# Notebook: edits to a 73-residue minibinder against ribosomal protein bS6

The target was bS6, a bacterial protein of the small ribosomal subunit. Every structure and every binding effect below was predicted in silico, and nothing was measured.

Target sequence, bS6: MRRYETIFITDPDLSNEDRDPFFKKIKELISEQKGFLVMFDEWGTQKLAYEIKKKTRGHYVRLDYCGTGDLVLEIERICRIDDRSLKYMTVLLEDAVDVESLKKEMAEPETSEETPSDASPEAADTPEPEAADAPEPEAADTPEPEAADAPEPEAKA

The site was a face of the target's β-strands. Its middle was largely hydrophobic (I7, M89, V91, L93), with W43 and Y60 adding aromatic surface. Charge lay around and between these residues: E5, D41 and D95 were acidic, R62 and K87 basic. A loop at L48, A49 and Y50 bordered the site, and a long acidic tail followed the folded part.

The binder was a small protein that laid its own strands and one long loop over this face. Each mutant was compared with the running best, which at the outset was the starting design.

Starting binder sequence: QRYFDFYMEKDGYLWVVGQPGPEMMTVMKIDLNSKEIVYIAFMDGDTLELYRKDDPNLEEAYRRFNELIERAQ

Co-folded model of the target and the binder:
């Protein structure tokens, strides 16, 4: 199996009645095609620099999964044709993955990846120390790969 | 100055996300432990360009990423 990461943007104004079935459809597709869902990671609603389908915001989701190229094509087809999806992008992370090792890693609870999925507690437990004024002031305060010369955009926003 | 729309930090990784044009989405993923770029992806319409770590064109992709994000401002 290969490991993929699909980042897709959904309509931020969906009701739960529309949103929940859409997410479920994607998760079920992975299972039905004998893929393996590693994480369904909702990044939340973000402002769009350019409107998509007349929306100025989008709800971002990172889908981390293992499967075949056919699974990817089907996920992308759904995102392309469904009005609940605004945009999508899929990246091949790894060409060969040991799913049993991933399952074992996910099942090692406590300290394993610190990602008991939806470590919402993490997000809820540690609201940004800067009250959304700046990202973590010391760690990856700007996601520049090495140039620490970019100032913090949060100082303005 | 900021050169991206937002970033997401989770599990020792950082995703830098930008929308440099109406049909575009670009993402740079960084491993925070190694400080190395995992990949840079440019999606334009339905066309994807992907540059993973070890790609000989990664440095060019990095310059292009920063240029596109800056222009979106």

1. The first mutant carried one edit, D11E, in a loop of the binder. D11 had rested against the target's T115, in the acidic tail. In silico the mutant scored level with the running best, which stayed unchanged. The modelled pose shifted, and E11 lay against the target's M39 instead. Both side chains are acidic and differ only in length, which may be why so little changed.

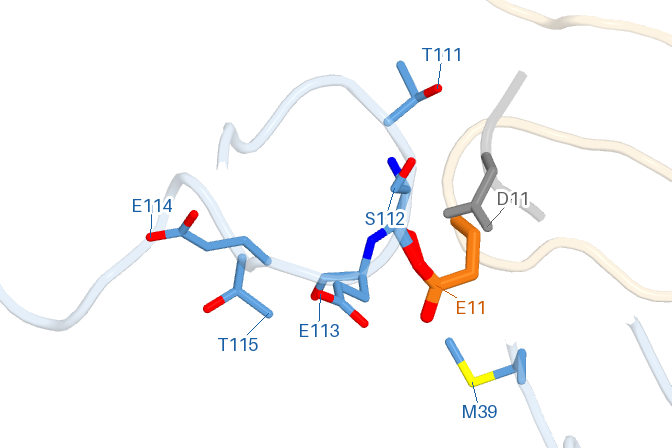
Close-up of D11E, with the old side chain in gray, the new one in orange and target residues including M39 and T115 in blue. Here and below, any dashes link polar atoms that lie close in one sampled model; a bond that most other predictions lack is treated as absent in the text.

2. This mutant combined Y3P, K10R and K29R. Binder residue Y3, in a loop, had no lasting contact with the target. K10, on the first strand, lay against the target's D41 and formed a salt bridge with it. K29, on the third strand, had a salt bridge with the target's E5 but also sat near R62, a like charge. The predicted effect was positive, and the mutant became the running best, carrying P3, R10 and R29. Both arginines kept the lysines' salt bridges, and P3 still touched nothing steadily. The listed contacts therefore do not explain the gain, and the three edits cannot be separated.

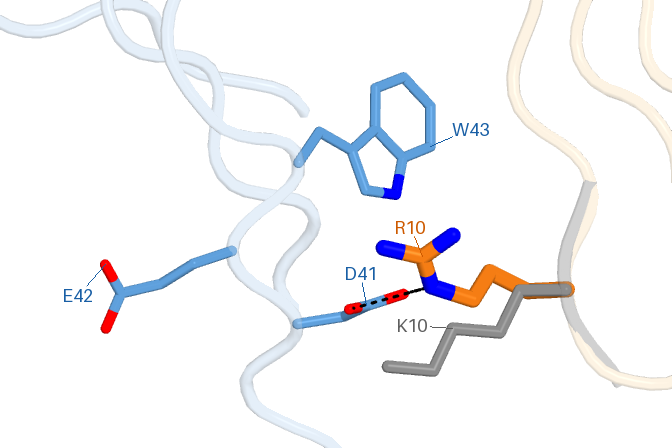
Close-up of K10R, with the old binder laid onto the new pose and the target's D41, E42 and W43 drawn.

3. The edit was Y39K, on the binder's fourth strand. Y39 had hydrogen-bonded to the target's E5 and rested on E5, V91 and L93. The mutant scored far below the running best in silico and was not carried forward. K39 formed its own salt bridge with E5 and still lay along V91 and L93, but two others vanished: R29 with E5, and R52 with the target's D95. A likely reason is that a flexible charged chain replaced an aromatic ring beside hydrophobic residues.

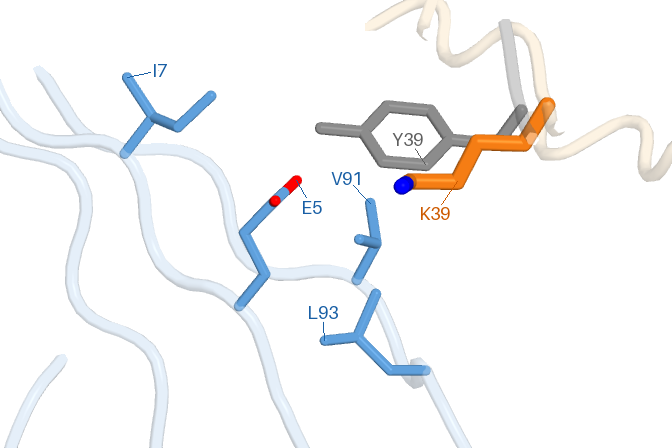
Close-up of Y39K beside the target's E5, I7, V91 and L93.

4. Next came D5I, in a binder loop where D5 had only grazed the target's A49. The mutant was predicted to bind about as well as the running best, which was kept. I5 made no lasting contact. Nearby, the binder's F4 settled against A49 and its V17 against W43. Since position 5 met the target so lightly, its chemistry probably mattered little.

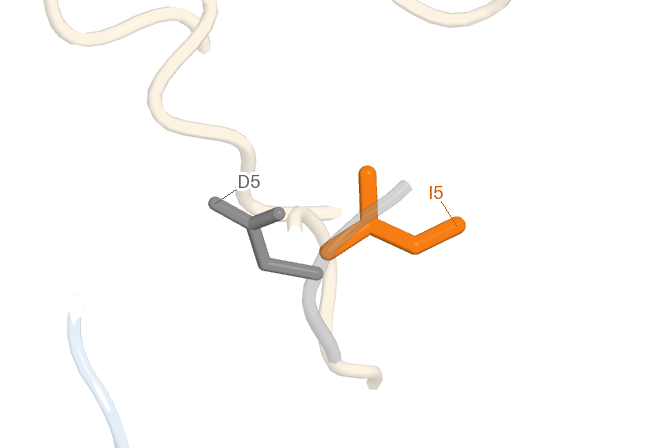
Close-up of D5I, with the old binder laid onto the new pose and no target residue close enough to be drawn.

5. G21F put a large aromatic ring into the binder's long loop, where G21 had skimmed the target's Y50. The modelled score was on a par with the running best, which stayed in place. F21 also did no more than skim Y50. Elsewhere the binder's F4 moved against A49, and the backbone of its G45 hydrogen-bonded to K87. The added ring apparently found little target surface to cover.

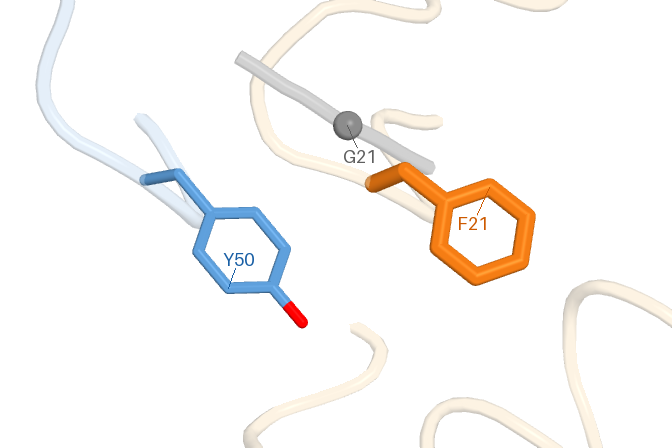
Close-up of G21F beside the target's Y50.

6. Three edits came together: R2H, V17I and Q19N. R2 had no steady contact, and V17 just brushed the target's W43 and Y60. Q19, in the long loop, used its side chain to hydrogen-bond to the backbone of A49 and Y50 while resting on both. In silico, this mutant underperformed the running best and was dropped. I17 covered W43 and Y60 more fully, and H2 remained without contact. N19 turned to Y60 and K87, leaving A49 and Y50, and the salt bridge between R52 and D95 was lost. Asparagine is shorter than glutamine, which may explain the lost loop contacts, though the edits were not tested apart.

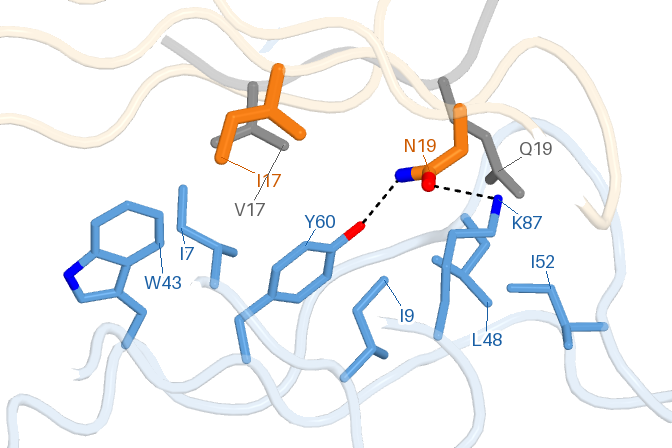
Close-up of Q19N and V17I, with the target's W43, L48, Y60 and K87 among the residues drawn.

7. F4G removed an aromatic side chain from a binder loop near the edge of the site. F4 had made no steady contact with the target. The mutant outperformed the running best in silico and replaced it, adding G4 to P3, R10 and R29. G4 lightly touched the target's K47, L48 and A49. The binder's Q19 now also lay against L48, and its M25 against Y60. Losing a bulky ring may have let this region settle closer to the target.

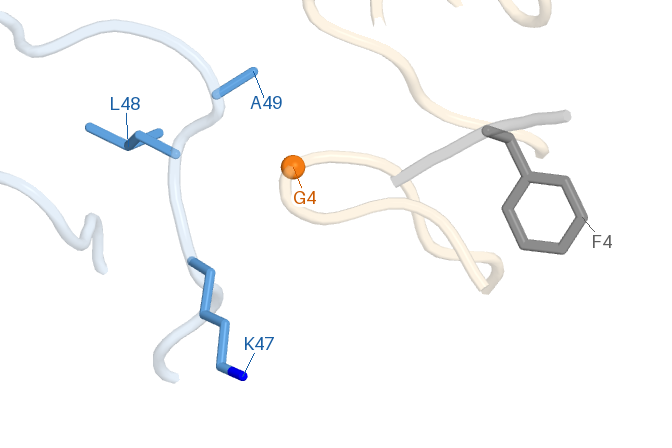
Close-up of F4G, with the old binder laid onto the new pose and the target's K47, L48 and A49 drawn.

8. The edit was M8R, on the first strand, where M8 had rested on the target's W43. By prediction the mutant was neither better nor worse than the running best, which did not change. R8 stayed against W43 and gained a salt bridge with D41. The binder's R10 reached M39, while M25 gave up I7 and Y60 for Y88. The new charge pairing may have offset the hydrophobic contact lost at M25.

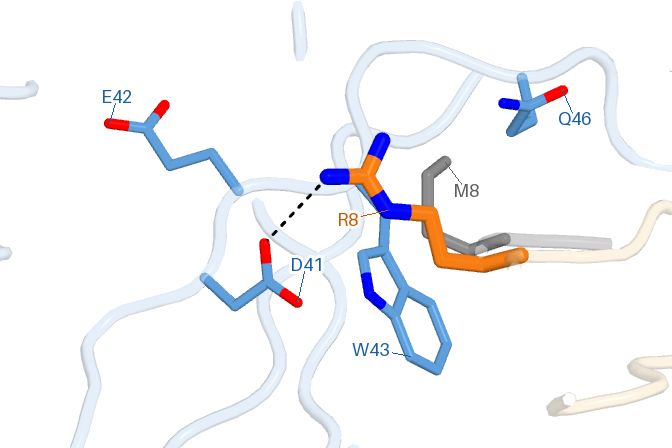
Close-up of M8R beside the target's D41, E42, W43 and Q46.

9. D11E was tried again, now on the newer running best, where D11 merely brushed the target's M39. The predicted effect was neutral, and the edit was not kept. E11 brushed M39 in the same way, although the pose shifted. An acid had replaced an acid at a lightly used position, so little change would be expected.

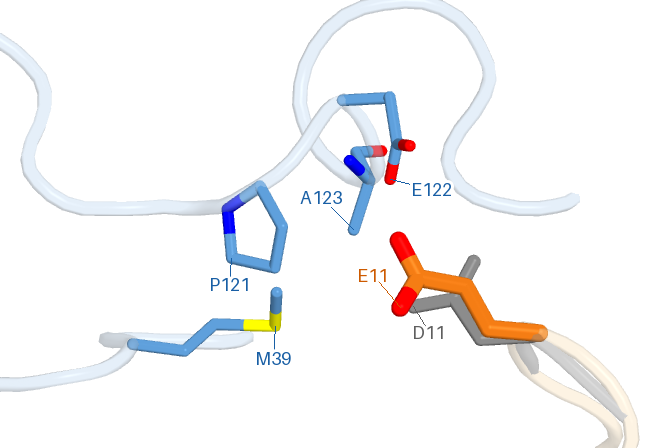
Close-up of the second D11E, with the old binder laid onto the new pose and target residues including M39 and P121 drawn.

10. This mutant joined F6A, Q19E and G21A. F6, on the first strand, had covered the target's W43, Q46 and Y60. Q19 rested on L48, A49 and Y50 and held the backbone of the last two by hydrogen bonds, while G21 only brushed Y50. The mutant scored far below the running best in silico, so none of the edits was kept. A6 still met Q46 and Y60 but no longer W43. E19 kept a hydrogen bond to the backbone of A49 and added one to Y60, but lost its packing against the loop. The backbone at A21, P22 and M24 now hydrogen-bonded to K87, while that of E23 no longer did. Alanine's small size probably cost cover over W43, but the share of each edit is unknown.

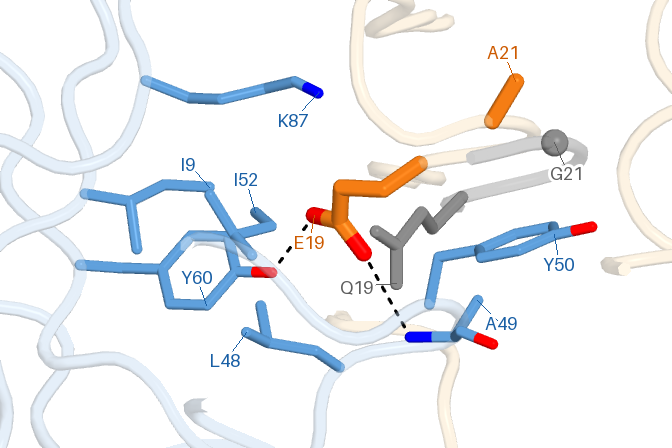
Close-up of Q19E and G21A, with the target's L48, A49, Y50, Y60 and K87 among the residues drawn.

11. M25L, Y39D and L48Q were made together. M25 had lain against the target's I7, Y60 and K87, Y39 against E5, V91 and L93 with a hydrogen bond to E5, and L48 against M89. The predicted effect was strongly negative, and the running best stood. L25 rested on K87 and M89 only. D39 just grazed V91 and L93, Q48 grazed M89 and T90, and the salt bridge between R29 and E5 was gone. Two polar side chains had replaced more hydrophobic ones over a hydrophobic patch, a plausible cause, though the edits cannot be told apart.

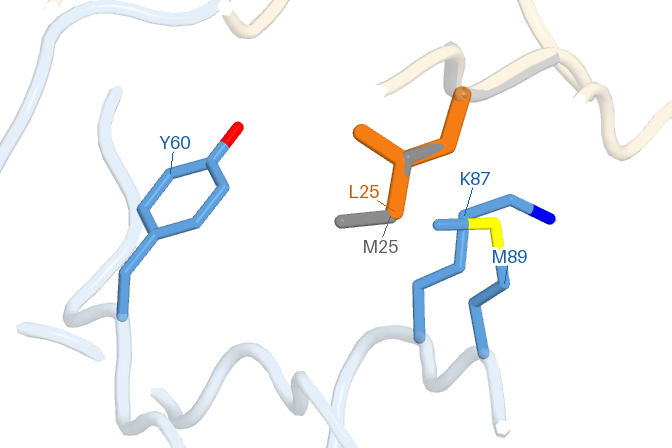
Close-up of M25L, with the old binder laid onto the new pose and the target's Y60, K87 and M89 drawn.

12. The edits were Q19N, L48F and R52M. Q19 had its contacts with the target's loop, and L48 lay on M89. R52, on the fifth strand, formed a salt bridge with D95 and a side-chain hydrogen bond to the backbone of L92. In silico the mutant scored below the running best and was set aside. N19 again turned to Y60 and K87, and F48 still covered M89. M52 only skimmed L92 and L93. Methionine carries no charge to pair with D95, which may have contributed, but the loss belongs to the set.

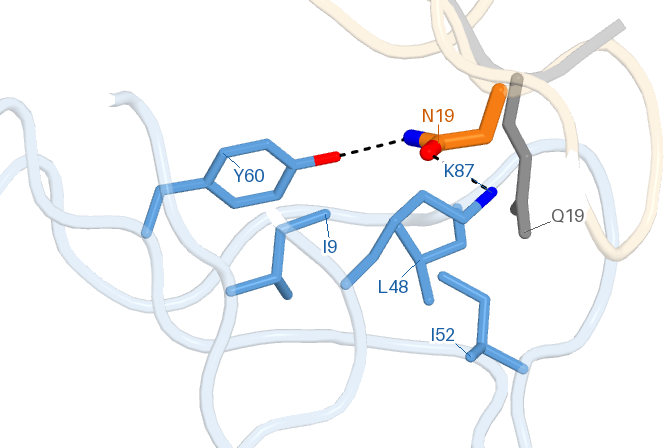
Close-up of Q19N, with the old binder laid onto the new pose and the target's L48, Y60 and K87 among the residues drawn.

13. Q1F changed the binder's first residue, which had made no steady contact. The mutant underperformed in silico, and the running best was retained. F1 brushed P145 in the target's tail, and the binder's Y7 moved against E146 there. No contact was listed as lost, so the contacts do not explain the drop.

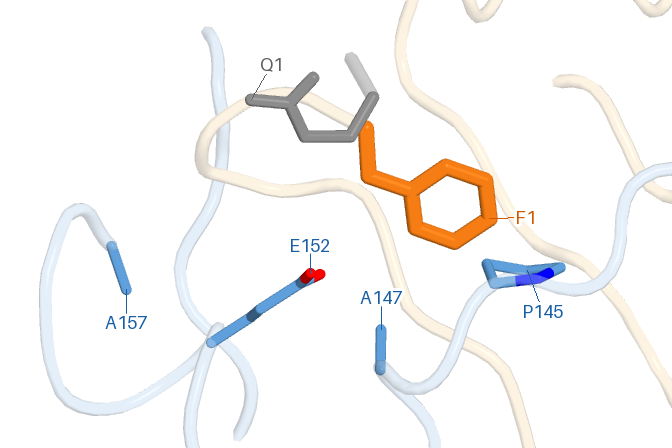
Close-up of Q1F beside residues of the target's tail, including P145 and A147.

14. Three first-strand edits were combined: F6Y, M8S and R10K. F6 had covered the target's W43, Q46 and Y60, M8 had rested on W43, and R10 had paired with D41. The mutant fell far below the running best in predicted binding and was rejected. Y6 gained a side-chain hydrogen bond to the backbone of W43 but lost Y60. S8 hydrogen-bonded to W43 and still touched it, and K10 lay against M39 and D41 without the salt bridge. Serine offers much less hydrophobic surface than methionine, one possible factor among three edits.

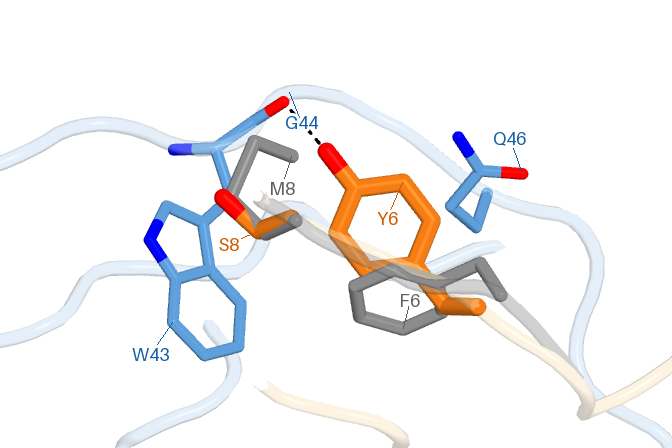
Close-up of F6Y and M8S, with the old binder laid onto the new pose and the target's W43, G44 and Q46 drawn.

15. G4K, D11Q and D46Q all fell in binder loops. G4 lightly touched the target's K47, L48 and A49, D11 grazed M39, and D46 grazed Y88. The predicted effect was negative, and the running best went on unchanged. K4 had no steady contact, Q11 still grazed M39, and Q46 skimmed R80 and Y88. The binder's R2 gained a side-chain hydrogen bond to the backbone of A49. Lysine at position 4 put a positive charge near the target's K47, which may have been unwelcome, but no edit was isolated.

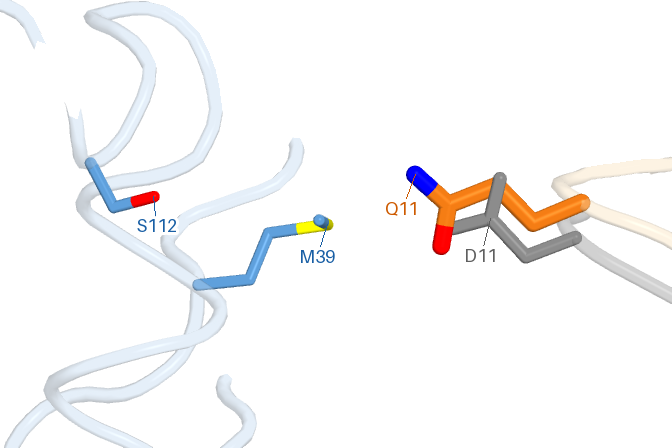
Close-up of D11Q beside the target's M39 and S112.

16. F6N, R29H and R52F altered three strands at once. F6 had covered the target's W43, Q46 and Y60, while R29 and R52 had salt bridges with E5 and D95. This mutant did far worse than the running best in silico and was discarded. N6 kept only Q46, H29 grazed E5, and F52 grazed V91, L92 and L93. Both salt bridges had gone. Histidine is mostly uncharged at neutral pH and phenylalanine always is, so lost charge pairing is a reasonable suspect, alongside the lost ring at position 6.

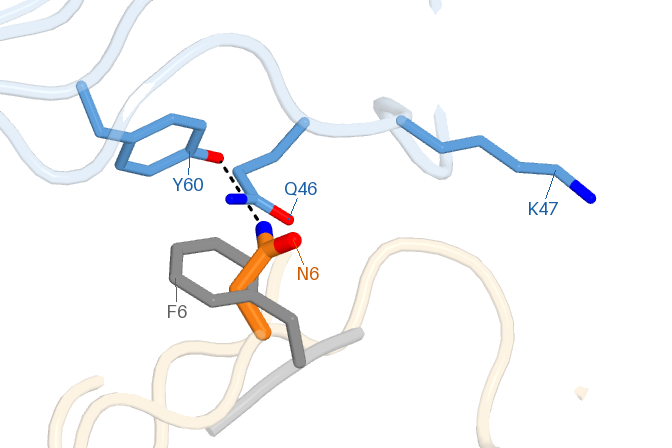
Close-up of F6N, with the old binder laid onto the new pose and the target's Q46, K47 and Y60 drawn.

17. Y39E returned to the fourth strand, where Y39 hydrogen-bonded to the target's E5 and rested on E5, V91 and L93. The mutant scored below the running best in silico and was not adopted. E39 sat close to E5, lost its contacts with V91 and L93, and the salt bridge between R29 and E5 disappeared. Repulsion between two acids is the likely reason.

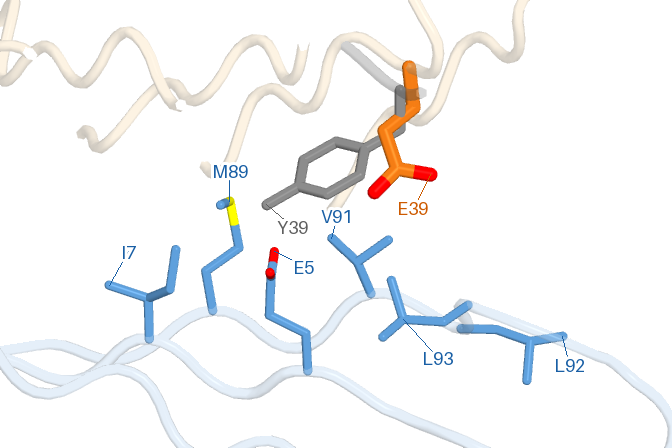
Close-up of Y39E, with the target's E5, V91 and L93 among the residues drawn.

18. M8G took away the side chain that had rested on the target's W43. Predicted binding was worse, and the running best kept its M8. G8 only grazed W43. The binder's R10 reached M39, and M25 exchanged Y60 for M89. With no side chain, glycine probably left W43 poorly covered.

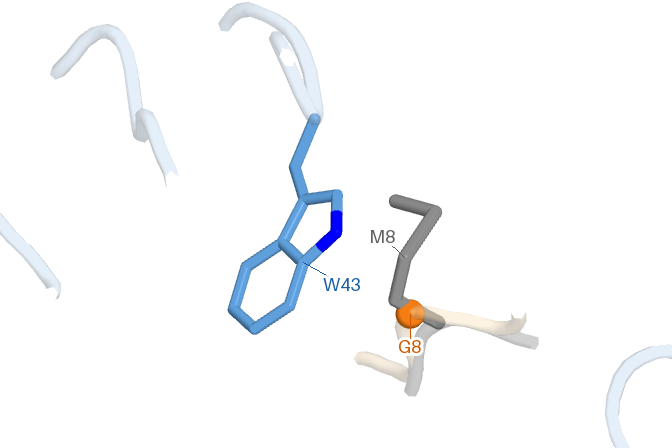
Close-up of M8G, with the old binder laid onto the new pose and the target's W43 drawn.

19. This mutant carried F6Y, E23Q and L50R. F6 covered the target's W43, Q46 and Y60, the backbone of E23 hydrogen-bonded to K87, and L50, on the fifth strand, rested on V91. In silico it underperformed the running best by a wide margin and was dropped. Y6 kept all three neighbors and gained a side-chain hydrogen bond to the backbone of W43. Q23 kept its backbone bond, and R50 still lay on V91. R10 no longer rested on D41, nor Q19 on L48, nor M25 on Y60. A charged arginine suits hydrophobic V91 poorly, which may have contributed, though the three edits remain entangled.

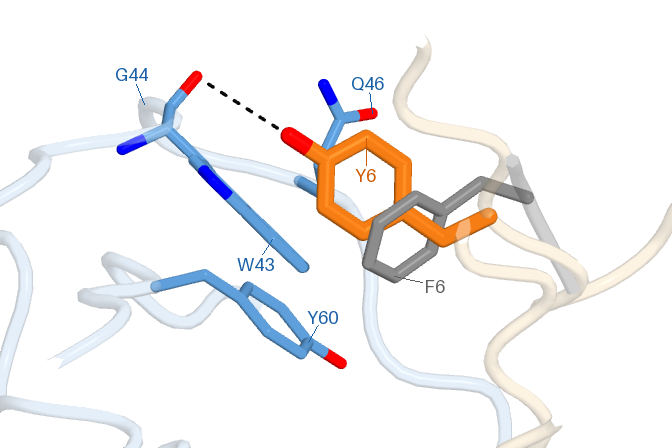
Close-up of F6Y, with the old binder laid onto the new pose and the target's W43, G44, Q46 and Y60 drawn.

The overall best was the mutant from paragraph 7, which differed from the starting design by Y3P, F4G, K10R and K29R. It scored above the start in silico; whether it binds in reality is unknown.

Final binder sequence: QRPGDFYMERDGYLWVVGQPGPEMMTVMRIDLNSKEIVYIAFMDGDTLELYRKDDPNLEEAYRRFNELIERAQ

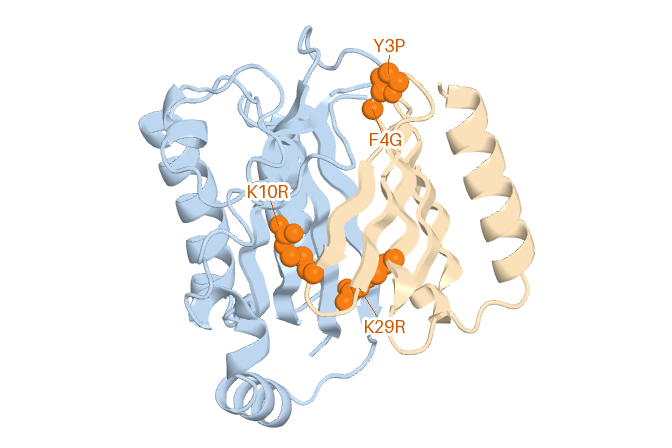
The whole final complex, with the target in pale blue, the binder in pale orange and the side chains that differ from the start shown as orange spheres.

What the predictions favor for this target is a hydrophobic and aromatic center held in place by well-placed charges. The clearest position is 39, where tyrosine meets E5, V91 and L93. Lysine and glutamate each scored lower there as single edits, and aspartate did so in company. At position 8 the need is for a side chain that covers W43: methionine and arginine scored alike, while glycine alone scored lower. Phenylalanine at position 6 also seems worth keeping over W43, Q46 and Y60, but its replacements were only tried alongside other edits.

Positive charge is favored opposite the target's acids, with arginine at 10 facing D41, at 29 facing E5 and at 52 facing D95. The evidence is indirect, since these residues were never changed alone. The same doubt covers glutamine at 19, which holds the A49 and Y50 backbone, and the hydrophobic residues at 25, 48 and 50.

At the edge of the site, glycine at position 4 was favored over phenylalanine. Positions 5, 11 and 21 tolerated single edits with little predicted change, so they offer little to gain or lose. The predictions advise against an acid near E5, against leaving W43 uncovered, and against a phenylalanine at position 1, for which the contacts gave no reason.